# Tuning a minibinder against TrbM

The target is the TrbM protein from Halomonadaceae, possibly just one domain of it.

Target sequence: MRFFILIAGLFAAPFAMGQDLPRYDPEAYCQADTDSNSLYNLCIDDEQHYYDALRQRWSDVPADIKRYCIDDNQAGTGRPSYSMLELCISDEVDAAENESSFSFD

Starting binder: ERVYVKIVIYLTDDGKYLIRIFVNGELVASVEVESLTDEEVKELVANVVDELESQGYSVERVYGRERIKMILIYIRAEDQ

Modelled complex:
Amino acid sequence: MRFFILIAGLFAAPFAMGQDLPRYDPEAYCQADTDSNSLYNLCIDDEQHYYDALRQRWSDVPADIKRYCIDDNQAGTGRPSYSMLELCISDEVDAAENESSFSFD
Amino acid sequence: ERVYVKIVIYLTDDGKYLIRIFVNGELVASVEVESLTDEEVKELVANVVDELESQGYSVERVYGRERIKMILIYIRAEDQ
């Protein structure tokens, strides 16, 4: 007899998965942020590094953190970037895993 | 109303440091210096925070990290 996991819980999880990893324009970002070929190359390499890191972890990032960091990255930079997105994602995930608690014991 | 400050510090090929400061995506400072210590970076960030507070903002978050030849600092502040 096959055991079936509660379907309602599983369907709720897909609705909580959140947005896809956005498609930014790292070349436009780095062209605006740098004024030399060597700095542009550093910027592009950094963008590639964080894009790759985000791809690997994206499915594990909570939907509310995805939404918060995507919105924050868009609001704050003029041109969104993967380096800025990953910085926000990592900080918010670390904070969620290490939540402070208060007690009136 | 929020203000976003980004500080990017590049270690250039000739061993100098290029400091670029953006406010809401607009470049407002670009300064090259011969040397820059970790303490001087902390002082730069503290001075930006102090300036924002003097203008009536409350700094909500400061993010920062270093990766190969590049330091990225991001500051979000809310007016009061």

Nothing here is measured: every structure and every effect on binding is a computed prediction.

## The binder's sheet and the loop before strand 5

Trial 1 changes the binder's Ile68 to Pro, at a loop position that grazes the target's Leu42. What does this do to the predicted strength of the complex?

Result: It weakens it, and no reliable pose emerges. So light a contact hardly explains the loss, but proline restricts the backbone and may bend the loop unfavorably. The starting design remains the parent, the best so far.

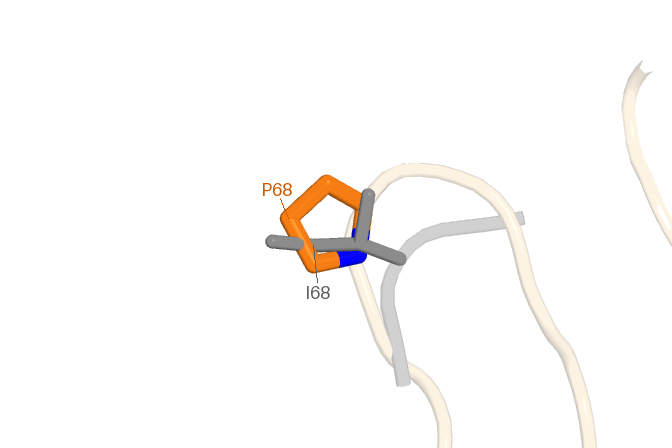
Ile68 to Pro, with no target residue near enough to draw; in all close-ups the old side chain is gray, the new one orange and target residues blue. Only one of the repeated predictions is pictured each time, with dashes for its possible hydrogen bonds; the discussion ignores those that don't recur across predictions.

Trial 2 combines Glu1 to Met, Lys6 to Arg, Ser30 to Glu and Ile68 to Gly. Lys6, on strand 1, hydrogen-bonds to the target's Tyr29, pairs with Asp33 and rests on Met84. Ile68 brushes the target, while the others make no lasting contact. What happens to binding in this variant?

Result: It likely goes down, and the docking is uncertain. Arginine may fit the Lys6 site poorly, or glycine may loosen the loop. The parent stays.

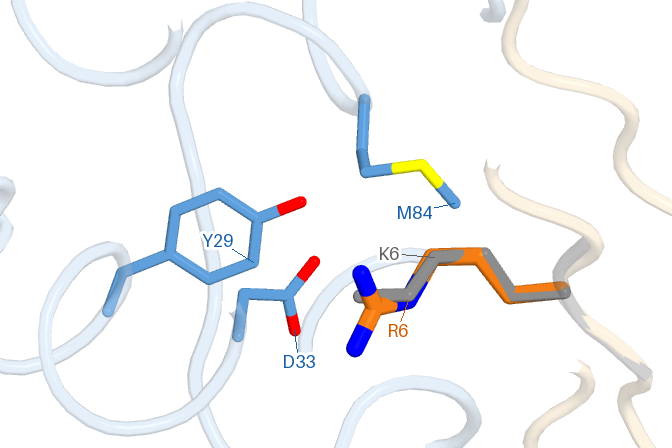
Lys6 to Arg, overlaid on the parent's pose, with the target's Tyr29, Asp33 and Met84.

Trial 3 makes Lys6 to Met, Arg61 to His, Lys69 to Arg and Leu72 to Phe. Lys6 holds the target's Tyr29 and Asp33, Arg61 pairs with Asp91 and Glu92, Lys69 leans on Leu42, and Leu72 sits against Ser83, Met84 and Leu87. Is this a gain-of-affinity combination?

Result: No, predicted affinity falls sharply, with no dependable pose. Giving up positive charges against an acidic surface is a plausible cause, as is crowding by phenylalanine. None of these mutations is kept.

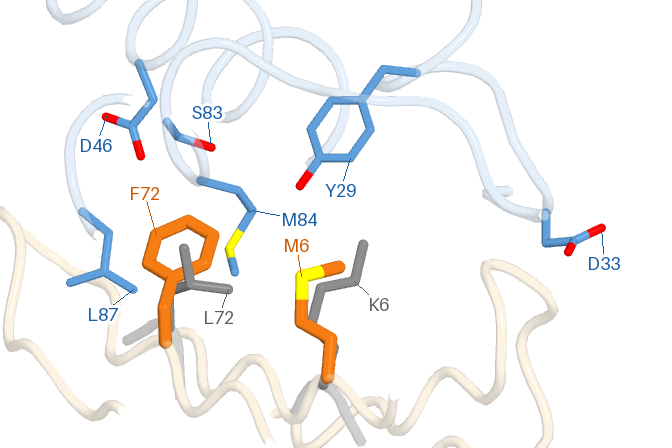
Leu72 to Phe and Lys6 to Met, with target residues including Tyr29, Asp33, Met84 and Leu87.

Trial 4 tries Tyr10 to His, Tyr63 to Leu, Arg65 to Lys and Tyr74 to Phe. Tyr10 touches the target's Thr34 and Leu39, and Tyr63 covers Leu87, Cys88 and Asp91. Arg65 engages the target's Tyr50, Ser83, Glu86 and Leu87, while Tyr74 meets Met84 and the Asp72 backbone. What do they do to the modelled complex?

Result: They weaken it greatly, leaving its arrangement unresolved. Each side chain gets smaller, so small losses may add up, but no single mutation can be blamed. The parent is unchanged.

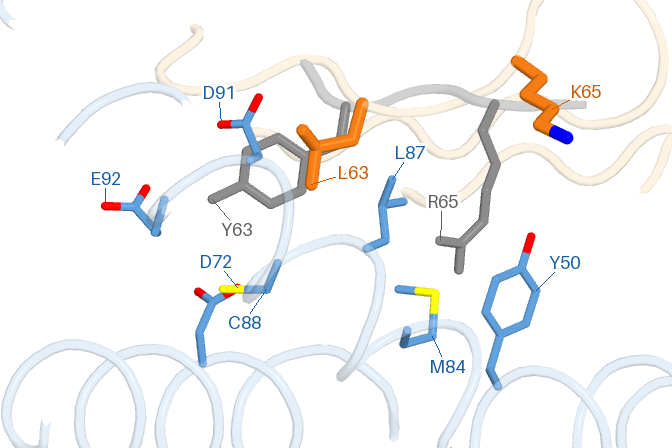
Arg65 to Lys and Tyr63 to Leu, overlaid on the parent's pose, near the target's Tyr50, Leu87, Cys88 and Asp91.

Trial 5 changes Glu78 to Ile on strand 5, where the glutamate has no regular partner on the target. What happens to binding?

Result: It likely goes down, and the binder cannot be placed with confidence. The contacts offer no explanation, and the mutation is dropped.

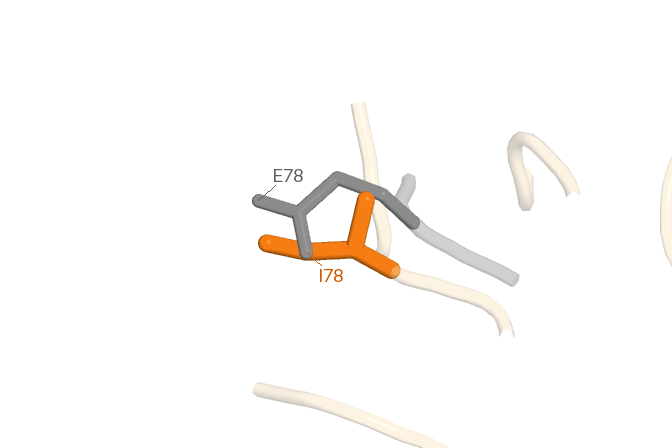
Glu78 to Ile, with no target residue close enough to show.

## Strands 2 and 4 and their neighbors

Trial 6 changes Phe22 to Arg on strand 2, where the ring lies against the target's Asp33. Is this a gain-of-affinity substitution?

Result: No, predicted affinity drops steeply in this parent, and no clear pose forms. Arginine looks a natural partner for aspartate, so the contacts do not account for this. The parent keeps Phe22.

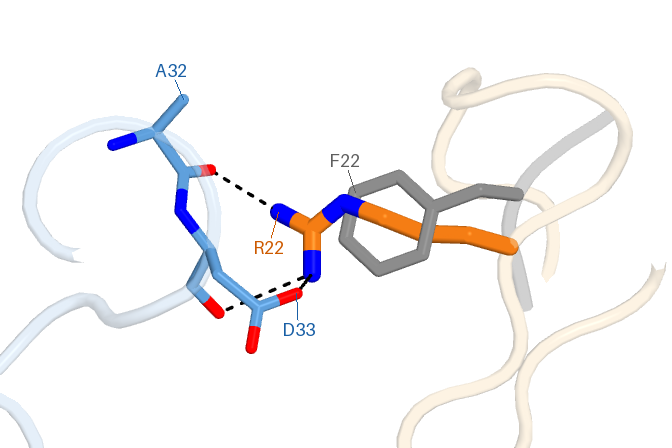
Phe22 to Arg beside the target's Ala32 and Asp33.

Trial 7 changes Tyr63 to Arg on strand 4. The tyrosine rests on the target's Leu87, Cys88 and Asp91. What does this do to the strength of the complex?

Result: It strengthens it in the prediction. Arg63 preserves that packing and adds salt bridges to the target's Asp91 and Glu92, which the binder's Arg61 releases. The binder's Tyr10 and Asn24 gain hydrogen bonds to the target's Asp33 and Thr77, while Tyr74 loses its bond to Asp72. Arginine probably suits the site because its stem covers the nonpolar patch and its tip reaches the acids. This becomes the parent.

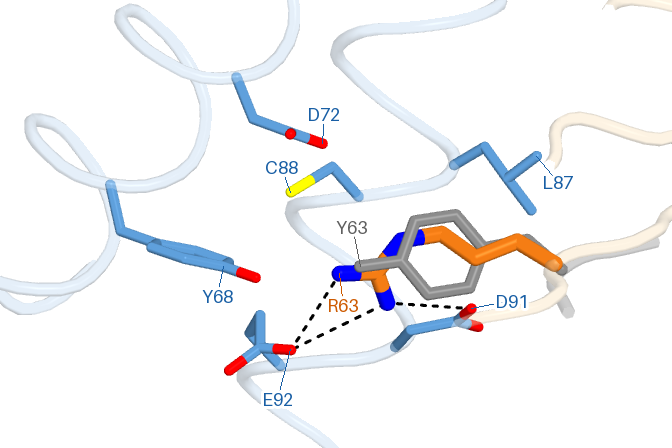
Tyr63 to Arg, with target residues including Leu87, Cys88, Asp91 and Glu92.

Trial 8 combines Gly25 to Ser, Arg61 to Val, Arg63 to Lys and Arg65 to Lys. Gly25 skims the target's Thr77 and Gly78. Along strand 4, Arg61 now pairs with the target's Asp72, Arg63 with Asp91 and Glu92, and Arg65 with Glu86. What happens to binding?

Result: It likely goes down a long way, with no trustworthy pose. Valine cannot form a salt bridge, and lysine bridges neighboring acids less readily than arginine. Either could contribute, and the parent stands.

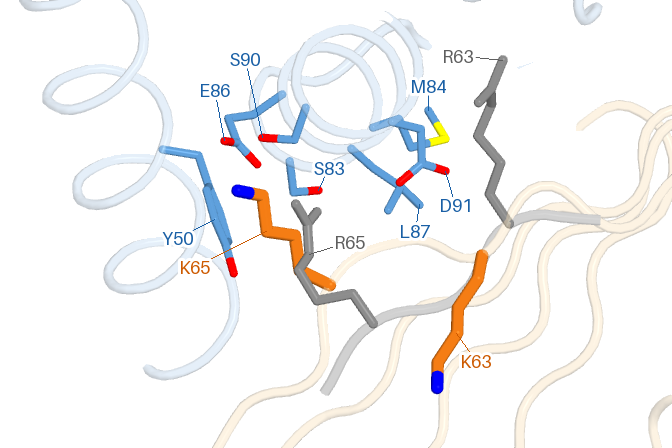
Arg65 to Lys and Arg63 to Lys, overlaid on the parent's pose, near the target's Tyr50, Glu86, Leu87 and Asp91.

Trial 9 makes Val8 to Leu, Leu18 to Met, Arg61 to Ala and Leu72 to Ile. Val8 and Leu18 lightly touch the target's Asp33 and Leu39, respectively. Arg61 pairs with the target's Asp72, and Leu72 lies on Ser83, Met84 and Leu87. Does this set raise affinity?

Result: No, predicted affinity is much lower and the docking is unsettled. The missing Arg61 charge or the reshaped nonpolar side chains could be responsible. All are discarded.

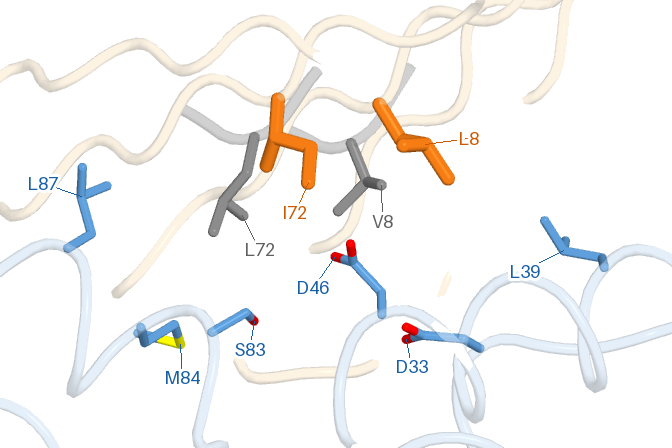
Leu72 to Ile and Val8 to Leu, with target residues including Asp33, Ser83, Met84 and Leu87.

## Strand 5 and the loop leading into it

Trial 10 changes Tyr74 to Met, replacing a strand 5 ring that sits on the target's Met84. What does this do to the computed complex?

Result: It weakens it severely, and no convincing pose remains. A flexible methionine probably cannot reproduce the broad, flat surface of tyrosine. Tyr74 stays.

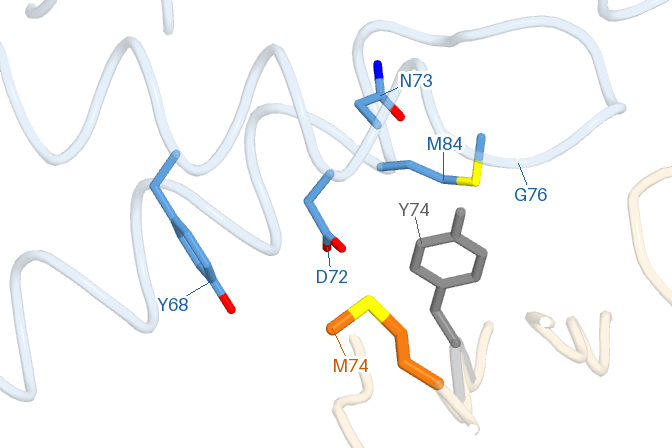
Tyr74 to Met, overlaid on the parent's pose, near the target's Tyr68, Asp72 and Met84.

Trial 11 changes Met70 to Val. This strand 5 methionine presses against the target's Leu42 and Asp46. What happens to binding?

Result: It likely falls substantially, and the binder's position becomes uncertain. Valine is short and branches next to the backbone, so it may not reach the target helix. Met70 stays.

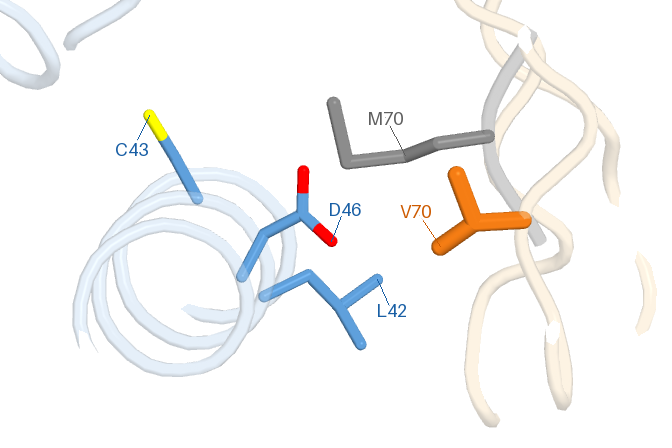
Met70 to Val facing the target's Leu42, Cys43 and Asp46.

Trial 12 combines Leu11 to Tyr, Gln55 to Glu, Arg65 to Gly and Glu66 to Ser. Only Arg65 has steady contacts: it bonds to the target's Tyr50, Glu86 and Ser83 backbone, and lies along Leu87. Is this a gain-of-affinity combination?

Result: Yes, predicted affinity improves. Tyr11, Gly65 and Ser66 just brush the target's Leu42, Leu87 and Tyr50, respectively, and Glu55 stays clear. The binder's Arg67 leaves the target's Asp46 and His49 to take over Ser83 and Glu86, while Leu18 settles on Leu39. Removing Arg65 may make room for Arg67, though no mutation is tested alone. All four enter the new parent.

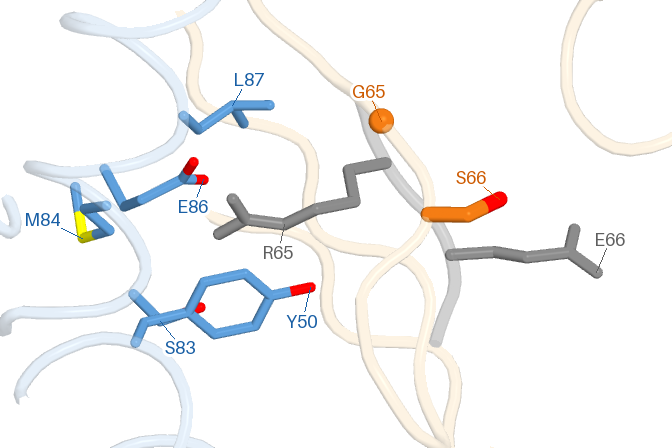
Arg65 to Gly and Glu66 to Ser, with the target's Tyr50, Ser83, Glu86 and Leu87 among those drawn.

Trial 13 changes Arg67 to Ser. This loop arginine now lies on the target's Tyr50 and Leu87 and bonds to Glu86 and the Ser83 backbone. What does this do to the strength of the complex?

Result: It is predicted to weaken it greatly, with no reliable pose. Serine lacks both reach and charge, and with Arg65 gone there is probably no stand-in. The parent keeps Arg67.

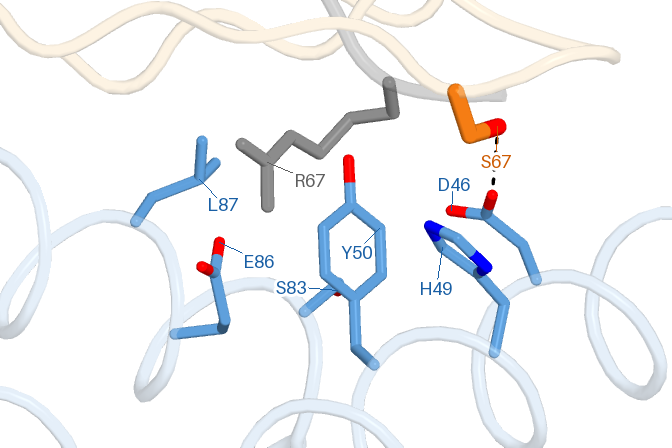
Arg67 to Ser near the target's Tyr50, Ser83, Glu86 and Leu87.

## Around the target's acidic residues

Trial 14 returns to Phe22 to Arg in the current parent, where the ring still lies on the target's Asp33. What happens to binding?

Result: It likely goes up. Arg22 keeps the packing on the target's Asp33, forms a salt bridge with it and hydrogen-bonds to its backbone. The same mutation was very costly in trial 6, so its value depends on the rest of the binder. Perhaps the intervening changes steady the pose enough for this pairing to form. This is the new parent.

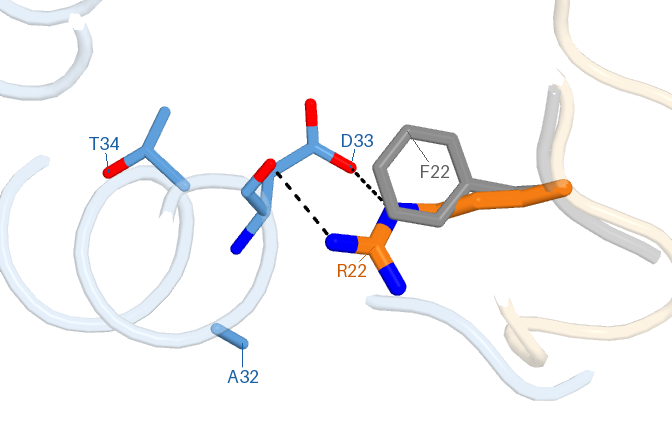
Phe22 to Arg with the target's Ala32, Asp33 and Thr34.

Trial 15 makes Lys6 to Asp, Arg63 to Tyr, Arg67 to Tyr and Met70 to Ile. Lys6 pairs with the target's Asp33, Arg63 with Asp72, Asp91 and Glu92, and Arg67 with Glu86, while Met70 rests on Asp46. Does this set raise affinity?

Result: No, predicted affinity plunges and the pose is undetermined. The variant strips positive charges, undoes trial 7 and puts an acid near the target's Asp33. Any of these could hurt, and the parent stays.

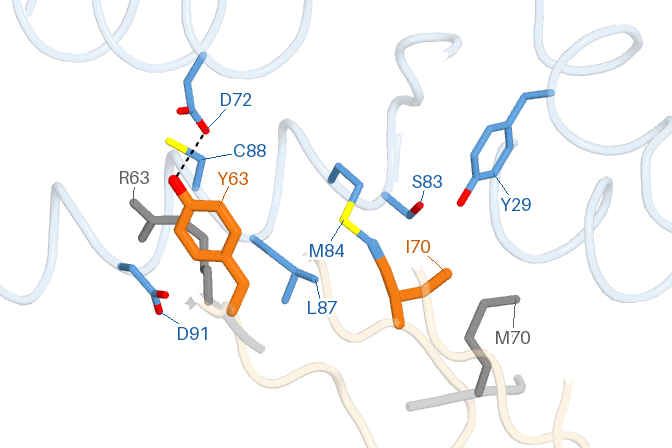
Arg63 to Tyr and Met70 to Ile, with target residues including Asp72, Leu87, Cys88 and Asp91.

Trial 16 changes Arg76 to Lys on strand 5, where the arginine forms a salt bridge with the target's Asp72. What does this do to the modelled complex?

Result: Nothing notable. Lysine makes the same salt bridge, so the exact shape here seems unimportant. With no gain, the parent keeps Arg76.

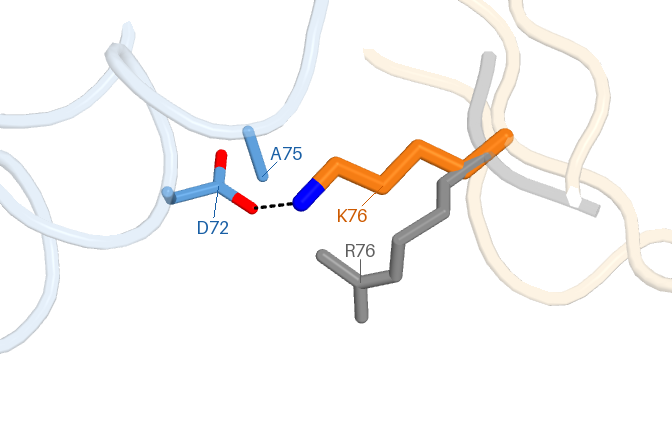
Arg76 to Lys beside the target's Asp72 and Ala75.

Trial 17 changes Arg67 to His, again at the residue spanning the target's Tyr50, Ser83, Glu86 and Leu87. What happens to binding?

Result: It likely drops heavily, without a well-defined pose. Histidine is shorter and mostly neutral, so like serine it probably cannot hold the target's Glu86. Arg67 stays.

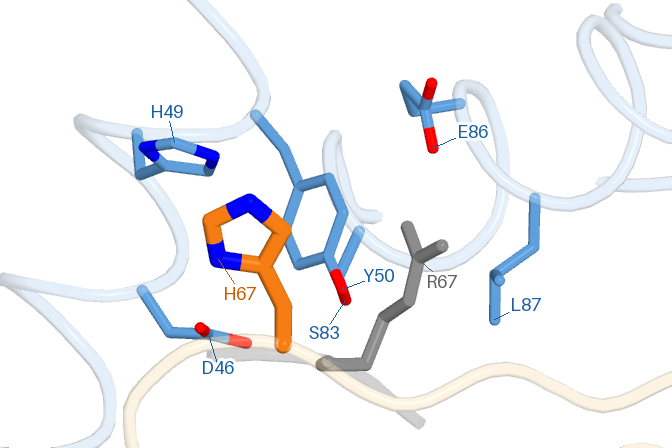
Arg67 to His, with target residues including Tyr50, Ser83, Glu86 and Leu87.

Trial 18 changes Arg76 to Tyr, replacing a salt-bridge partner of the target's Asp72. Is this a gain-of-affinity substitution?

Result: No, predicted affinity is essentially unchanged. Tyr76 hydrogen-bonds to the target's Asp72 backbone and leans on Ala75, while the binder's Arg61 gains a bond to the target's Tyr68. These contacts may offset the lost charge. The parent is retained.

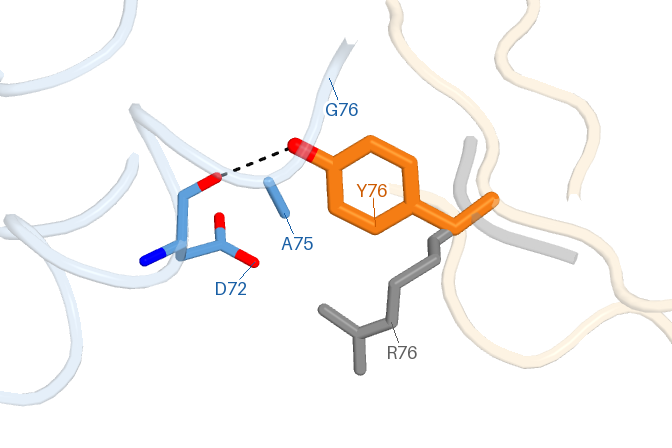
Arg76 to Tyr with the target's Asp72, Ala75 and Gly76.

Trial 19 changes Val8 to Lys on strand 1, where valine makes only glancing contact with the target's Asp33. What does this do to the strength of the complex?

Result: It weakens it markedly in the prediction. Lys8 does pair with the target's Asp33, but the binder shifts. Its Arg2 picks up the target's Asp72 and Ala75, while Tyr4 loses Ala75, Arg61 loses Asp72 and Arg67 slips off Tyr50. With the binder's Lys6 and Arg22 already on that aspartate, another long cation may crowd the site. Val8 stays.

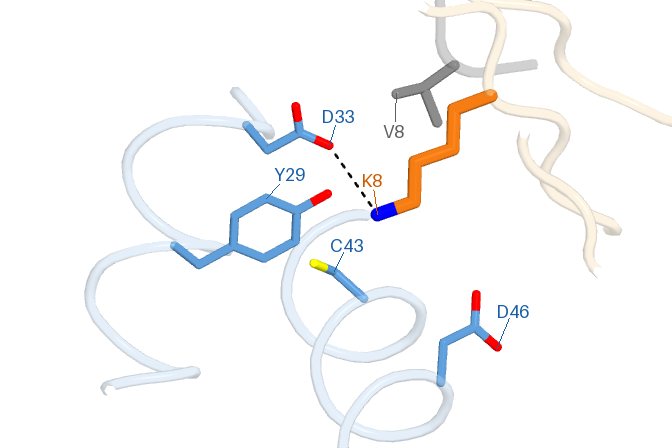
Val8 to Lys near the target's Tyr29, Asp33, Cys43 and Asp46.

## The whole interface

The best design comes from trial 14 and carries Leu11 to Tyr, Phe22 to Arg, Gln55 to Glu, Tyr63 to Arg, Arg65 to Gly and Glu66 to Ser. It is predicted to bind far better than the start, with a confidently modelled interface.

Final binder: ERVYVKIVIYYTDDGKYLIRIRVNGELVASVEVESLTDEEVKELVANVVDELESEGYSVERVRGGSRIKMILIYIRAEDQ

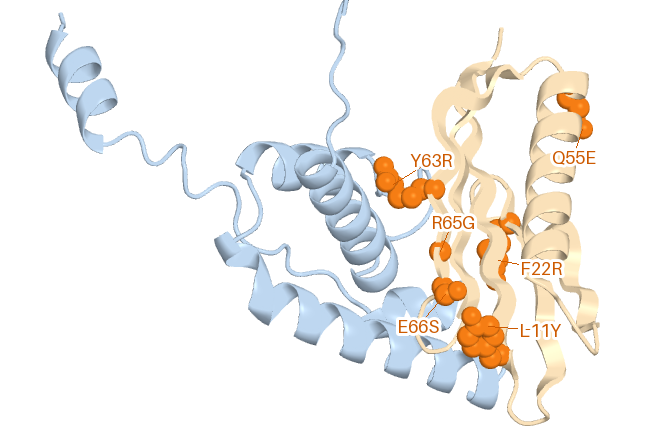
The final complex, with the target pale blue, the binder pale orange and side chains that differ from the start as orange spheres.

The predictions favor long, positive side chains that both pack against this target and reach its acids. The clearest cases are the binder's Arg63, lying over the target's Leu87 and Cys88 toward Asp91 and Glu92, and Arg67, crossing Tyr50 toward Glu86. Arg22 at the target's Asp33 helps too, but only in the later parent. The binder's Lys6, Arg20 and Arg61 add salt bridges to the target's Asp33, Asp35 and Asp72, though none is tested alone.

Between these charges, the models favor keeping the binder's Tyr74 and Leu72 on the target's Met84, and a long, unbranched Met70 against Asp46. Position 76 accepts arginine, lysine or tyrosine. The predictions argue against short or neutral replacements for Arg67, proline at binder position 68, and lysine at position 8, where a new salt bridge comes with a shifted pose and lost contacts elsewhere.